Substitutions in a minibinder against a bacterial HxlR family regulator

Target, a DNA-binding HxlR family transcriptional regulator: MGLNFRSNCAISSALDLIGDKWSLLILRDMMFFGKKTFSEFAASEEKIATNILSDRLSNLEEAGIIKKGKLPDNKKTNIYSLTPKGITFLPSLIEVILWSDRNLAEHITPENKLLADIIKKDKHSFTEMMYAKLEKEIIIK

Starting binder, 66 residues: DMKEEIKKQVRDILAEIEKKADSEKDEIYNQARNLYALLELFDVDDEELFKRIEKLMKKLKKKINQ

The two are predicted to dock like this:
């Protein structure tokens, strides 16, 4: 019994997949900071516990948002990559970034504000650039 | 253009976090790593800037002792 949805509401269903404190941070790390390995995700500033991280990665994989695999030139290291379904969350994550920049500015670090500023200059062009980069990094095994 | 503006702002941020490097080692290490990743994300070509960030990260990793 894999995914468990509380209702048919679109917002509620999204929360059941990614509404915890950690899942969007994993997506952030993959999309914007190039992280691919368990060790890289575990090293984030938010200090996710390894058992929680393992569980969240498993849930994201079961939901078809990410996939576990290997680099083409390094078969010893497990990596995680976004699926096509996972990449489609990019516009939503961008809107979370922009909302935080508008409403939580005093908490945002300078490097995160730099990213928000680049996005605000031309959100459409930034989004298209990101799709192109993320689609090239898809690993299907 | 966008890459030159990114270089300028990364240099400004890097200068500020270098001033704080002795006091907030874990946080500064993460900020430096994130600056490096942003340069890569935007395909910035500035070897000196990458090396400056790498030097800071190596210095901080020695002191973190994790």
């Amino acid at each position: 019994m894999g995914l468990n949805f509380r209702s048919n509401c679109a917002i509620s269903s999204a929360l059941d997949l990614i509404g915890d404190k950690w899942s969007l941070l994993i997506l952030r790390d993959m999309m914007f900071f190039g992280k691919k390995t368990f060790s890289e995700f575990a090293a984030s500033e938010e200090k996710i516990a390894t058992n929680i991280l393992s569980d969240r990665l498993s849930n994201l994989e079961e939901a078809g948002i990410i996939k576990k695999g290997k680099l083409p030139d390094n078969k010893k290291t497990n990596i995680y990559s976004l699926t096509p379904k996972g990449i489609t969350f990019l516009p939503s994550l961008i809107e979370v970034i922009l909302w935080s920049d508008r409403n939580l500015a005093e908490h945002i670090t300078p490097e995160n504000k730099l990213l928000a500023d680049i996005i605000k200059k031309d959100k459409h062009s930034f989004t298209e650039m990101m799709y192109a980069k993320l689609e090239k990094e898809i690993i299907i095994k | 253009d966008m890459k030159e503006e990114i270089k300028k702002q990364v240099r400004d941020i890097l200068a500020e976090i270098e001033k704080k490097a002795d006091s907030e080692k874990d946080e500064i290490y993460n900020q430096a790593r994130n600056l490096y990743a942003l340069l890569e994300l935007f395909d910035v070509d500035d070897e000196e800037l990458f090396k400056r960030i790498e030097k800071l990260m190596k210095k901080l990793k020695k002191k973190i002792n994790q």

The site is mostly helical. Binder helix 1 lies along target P110, L114 and I118. Helix 2 meets a hydrophobic patch that includes target F33, L115, F126, M129 and M130, with the charged K35, E45, E111 and K133 nearby. All structures and outcomes here come from computation, and none from experiment. Each variant is made from and compared with the reference, the best design so far, initially the starting binder.

1. Q: Binder M2, in helix 1, rests on target I118, and binder L38, in helix 2, on target E111 and L115. Sort M2A with L38V into one of three predicted bins: stronger binder, weaker binder, or no change. A: Weaker binder, by prediction. The variant cannot be placed reliably on the target. Both side chains shrink, which may loosen hydrophobic packing, but their effects cannot be separated.

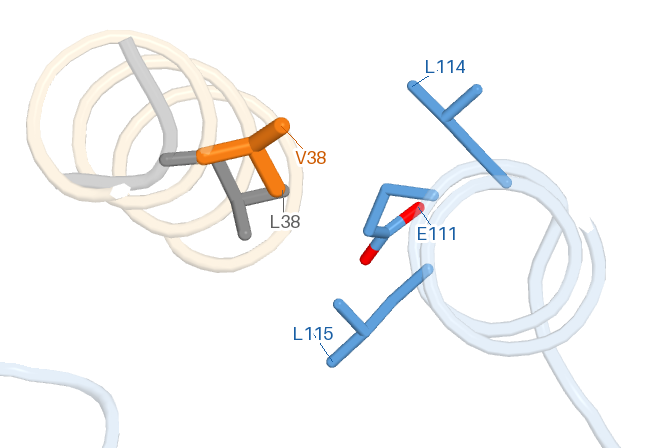
L38V beside target E111, L114 and L115, with the old side chain gray, the new one orange and target residues blue. Throughout, dashed lines are the polar contacts of just the one model drawn; the description keeps to bonds found in a majority of the models.

2. Q: Binder Q31, in helix 2, lies against target E111 and hydrogen-bonds to it. What is the expected binding outcome of Q31I? A: Probably unchanged binding, so the reference stays. I31 still touches E111 without the hydrogen bond, and binder F42 loses contact with target L115. That bond seems to contribute little by itself.

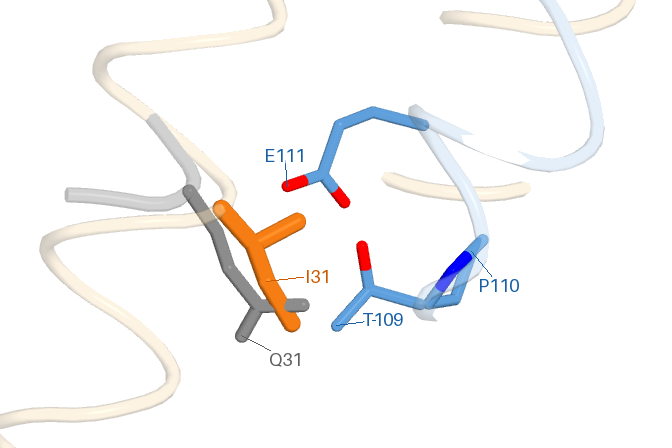
Q31I beside target T109, P110 and E111.

3. Q: In helix 2, binder R33 sits near the likewise positive target K35, while binder L41 contacts target M130 and K133, with a backbone hydrogen bond to K133. If the reference acquires R33Q and L41V, which direction would predicted binding move? A: Downward, most likely. No dependable pose emerges. Valine may be too short to replace leucine, outweighing any relief of charge repulsion, though neither substitution is tested alone.

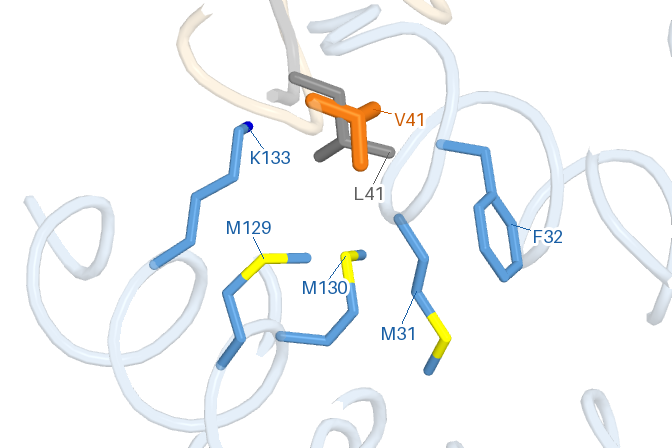
L41V beside target M31, F32, M130 and K133.

4. Q: Binder N34, in helix 2, leans on target F33, and binder L41 on target M130 and K133. Is the variant with N34L and L41Q predicted to bind worse than the reference? A: Yes, it is predicted to be far worse. Its placement is too uncertain to read contacts from. Polar glutamine plausibly suits the hydrophobic patch poorly, and replacing N34 may add to the cost.

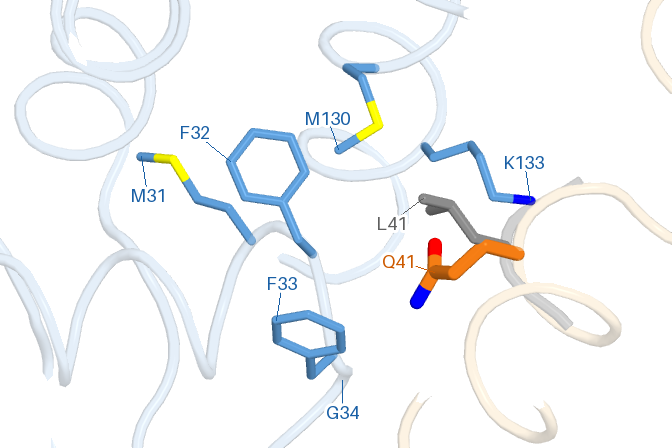
L41Q, overlaid on the reference pose, beside target F32, F33, M130 and K133.

5. Q: Binder V10, in helix 1, only grazes target L114, while binder N34 contacts target F33. Does V10S with N34P improve predicted binding, or is it a liability? A: It's a large predicted liability. The model finds no convincing complex. Proline lacks the backbone amide hydrogen that a helix needs and may distort helix 2, while serine could weaken packing around position 10.

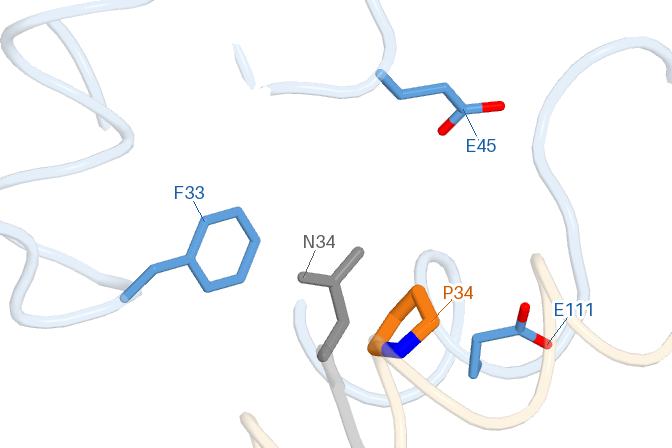
N34P beside target F33, E45 and E111.

6. Q: Binder L35, in helix 2, makes only faint contact with target E111. Suppose L35F were introduced. What would happen to predicted binding? A: It would probably weaken. F35 reaches target P110, E111 and L114, and binder R33 gains contacts with target F33 and K35. However, binder Q31 leaves target E111 entirely, and binder N30 leaves target E45. The bulky ring may win its contacts at its neighbours' expense.

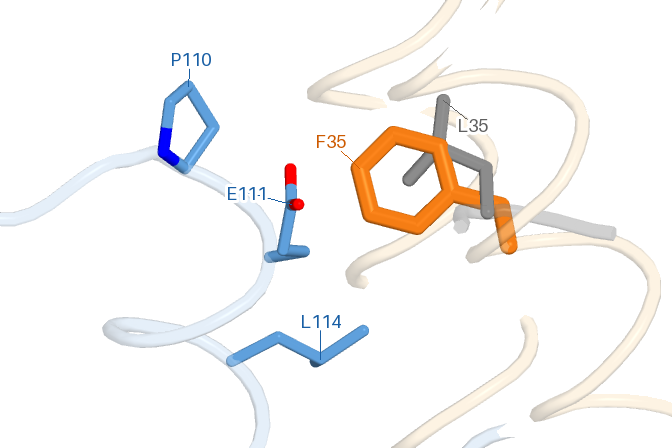
L35F beside target P110, E111 and L114.

7. Q: Binder L35 brushes target E111, and binder L41 sits against target M130 and K133. In which predicted bin does L35I with L41A belong: stronger binder, weaker binder, or no change? A: Weaker binder, as modelled. I35 has no lasting target contact, and A41 keeps only its packing against K133. The binder shifts, drawing its Q31 away from target E111. Alanine probably leaves empty the space that leucine fills, although L35I may share the blame.

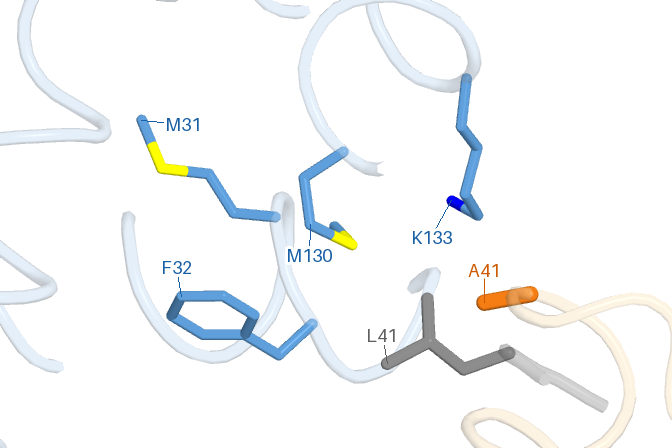
L41A beside target M31, F32, M130 and K133.

8. Q: Binder I13, in helix 1, covers target P110, and binder R33 lies near target K35. What is the expected binding outcome of I13K with R33Q? A: Greatly diminished binding is expected. No trustworthy pose is found. Lysine brings a charge to a nonpolar contact, a plausible cause, but R33Q also appears in variant 3 and cannot be assumed harmless.

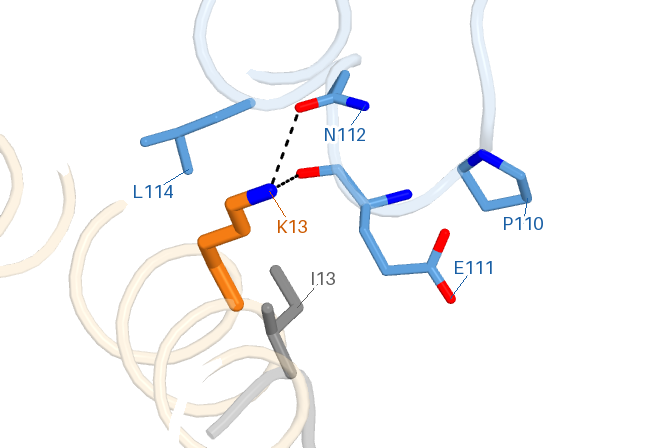
I13K beside target P110, E111, N112 and L114.

9. Q: Binder L41 touches target M130 and K133, and binder D43, in the loop after helix 2, forms a salt bridge with that lysine. If the reference acquires L41Q and D43E, which way would predicted binding move? A: Downward, most likely. Q41 still touches both residues and hydrogen-bonds to the backbone of target M31, but E43 loses the bridge. The pose shifts, and binder F42 trades target L115 and I118 for M130. The new hydrogen bond apparently does not repay these losses.

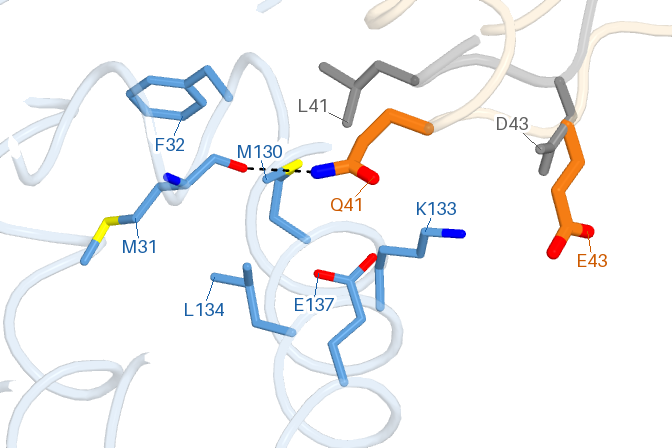
L41Q and D43E beside target M31, M130, K133 and E137.

10. Q: Binder V10 only just reaches target L114. Is the V10M variant predicted to bind worse than the reference? A: Yes, the prediction is worse. M10 now packs against L114, binder N30 hydrogen-bonds to target K35, and binder Q31 abandons target E111 for E45. The longer side chain may disturb how the helices sit, though the contacts give no clear explanation.

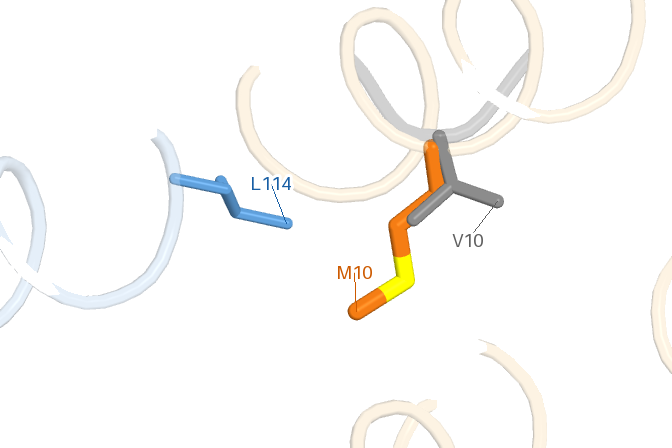
V10M beside target L114.

11. Q: Binder Q9, in helix 1, rests on target L114, and binder L41 on target M130 and K133. Does Q9M with L41W improve predicted binding, or is it a liability? A: It's a predicted liability. M9 adds target D117, I118 and K121, while W41 spreads over target F32, F33, G34, K133, L134 and E137 and hydrogen-bonds to the M31 backbone. Yet the binder shifts, its I13 leaving target P110 and its F42 leaving target L115. Tryptophan may be too large to fit without displacing other contacts.

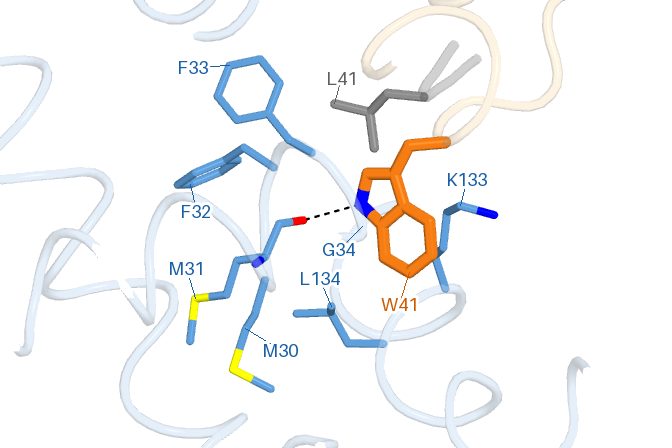
L41W beside target M31, F32, F33, K133 and L134.

12. Q: Neither binder D26, in helix 2, nor binder V44, in the following loop, touches the target consistently. Suppose D26E and V44I were introduced. What would happen to predicted binding? A: It would likely improve, and both substitutions enter the reference. E26 forms a salt bridge with target K47, and binder N30 gains a hydrogen bond to target E45. Glutamate's extra methylene probably supplies the reach. I44 still has no steady target contact, but an indirect contribution remains possible.

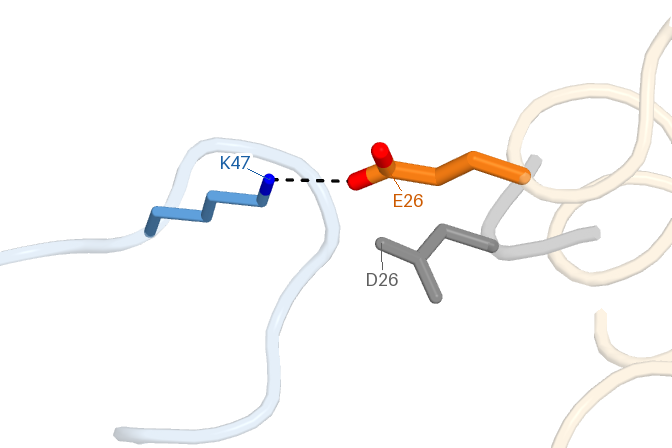
D26E beside target K47.

13. Q: Binder Q9 contacts target L114, and binder E26 pairs with target K47. Sort Q9L with E26D by predicted binding: stronger, weaker, or no change. A: A much weaker binder is predicted. D26 loses the salt bridge, L9 contacts target P110, E111 and L114, and the pose shifts. Binder N30 parts from target E45, while binder E27 presses against that like charge. This fits a need for length at position 26, though Q9L may also drive the drop.

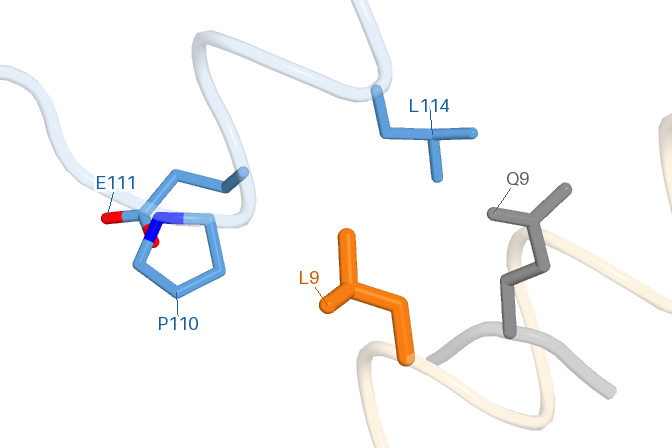
Q9L beside target P110, E111 and L114.

14. Q: Binder Q31 still touches and hydrogen-bonds to target E111. What is the expected binding outcome of Q31R? A: Greatly improved binding is expected, and Q31R joins the reference. R31 forms a salt bridge with E111 and lies against both it and target T109. Binder I13 also reaches E111, although binder N30 and N34 lose hydrogen bonds to the target. Since isoleucine here changes little, arginine's charge and reach are the likely source of the gain.

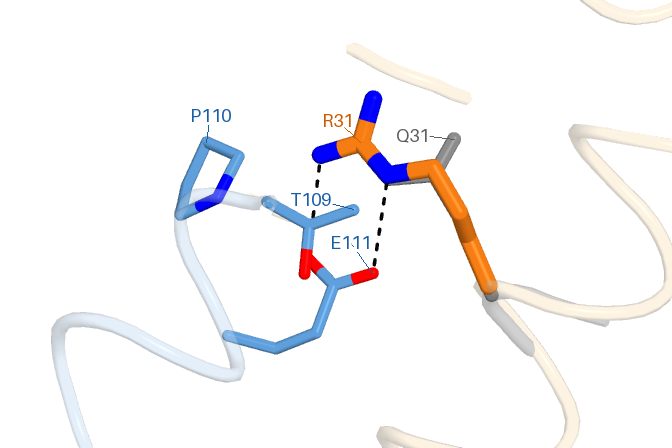
Q31R beside target T109, P110 and E111.

15. Q: Binder Q9 lies on target L114, and binder N30, in helix 2, on target E45. If the reference acquires Q9R and N30H, which direction would predicted binding move? A: Upward, most likely, and both are carried forward. R9 keeps L114 and adds a salt bridge to target D117, while H30 stays against E45. Binder E5 also pairs with target K121. Unlike methionine or leucine, arginine offers both packing and a complementary charge, which may explain the gain, though H30 could contribute.

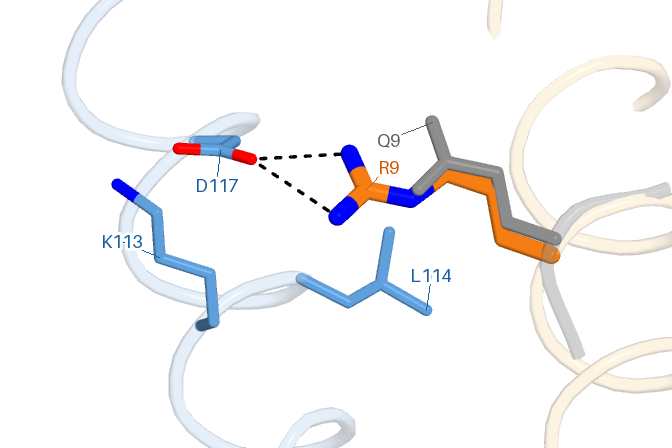
Q9R beside target K113, L114 and D117.

16. Q: Binder E5, in helix 1, and binder E26 form salt bridges with target K121 and K47, respectively. Is the variant with E5L and E26L predicted to bind worse than the reference? A: Yes, it is computed to be worse, and the reference stands. Each leucine merely skims its lysine, while binder M2 gains contact with K121. Nonpolar side chains apparently cannot replace the charge pairs, though the cost of each is unknown.

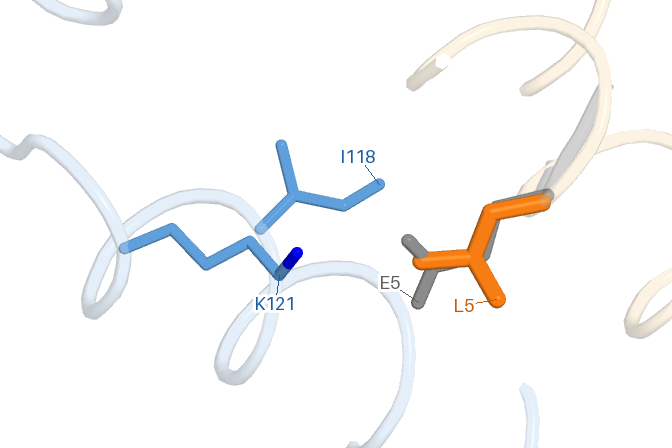
E5L beside target I118 and K121.

The best design carries Q9R, D26E, N30H, Q31R and V44I. It is predicted to bind far better than the starting binder, with a confidently modelled interface.

Final binder: DMKEEIKKRVRDILAEIEKKADSEKEEIYHRARNLYALLELFDIDDEELFKRIEKLMKKLKKKINQ

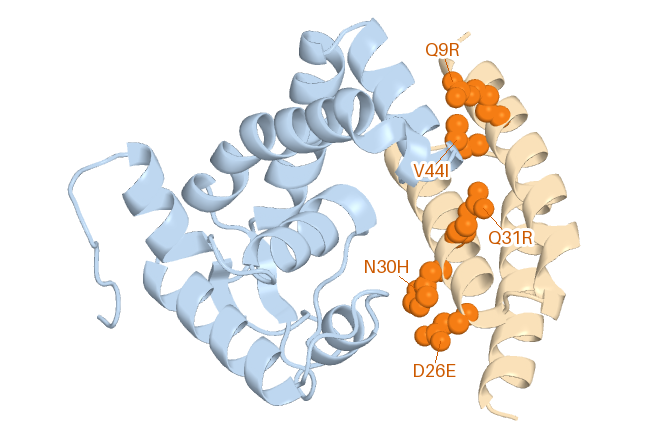
The final complex, with the target pale blue, the binder pale orange and side chains that differ from the start as orange spheres.

The predictions favor a binder that keeps its hydrophobic contacts: M2 and I6 on target I118, I13 on target P110, L38 on target L115, and L41 and F42 in the patch around target F126, M129 and M130. Binder N34 and A37 cover target F33. Leucine appears to suit position 41, since smaller, larger and polar replacements all fare worse, although always alongside another substitution.

Around these contacts, the predictions favor complementary charges with enough reach. Arginine at binder position 31, facing target E111, has the clearest support. Binder E26 with target K47, R9 with target D117, E5 with target K121 and D43 with target K133 have support from paired substitutions only. The predictions argue against removing those salt bridges, shrinking or charging the hydrophobic contacts, placing proline in helix 2, and adding bulk at positions 10 or 35, where new contacts come with the loss of existing ones.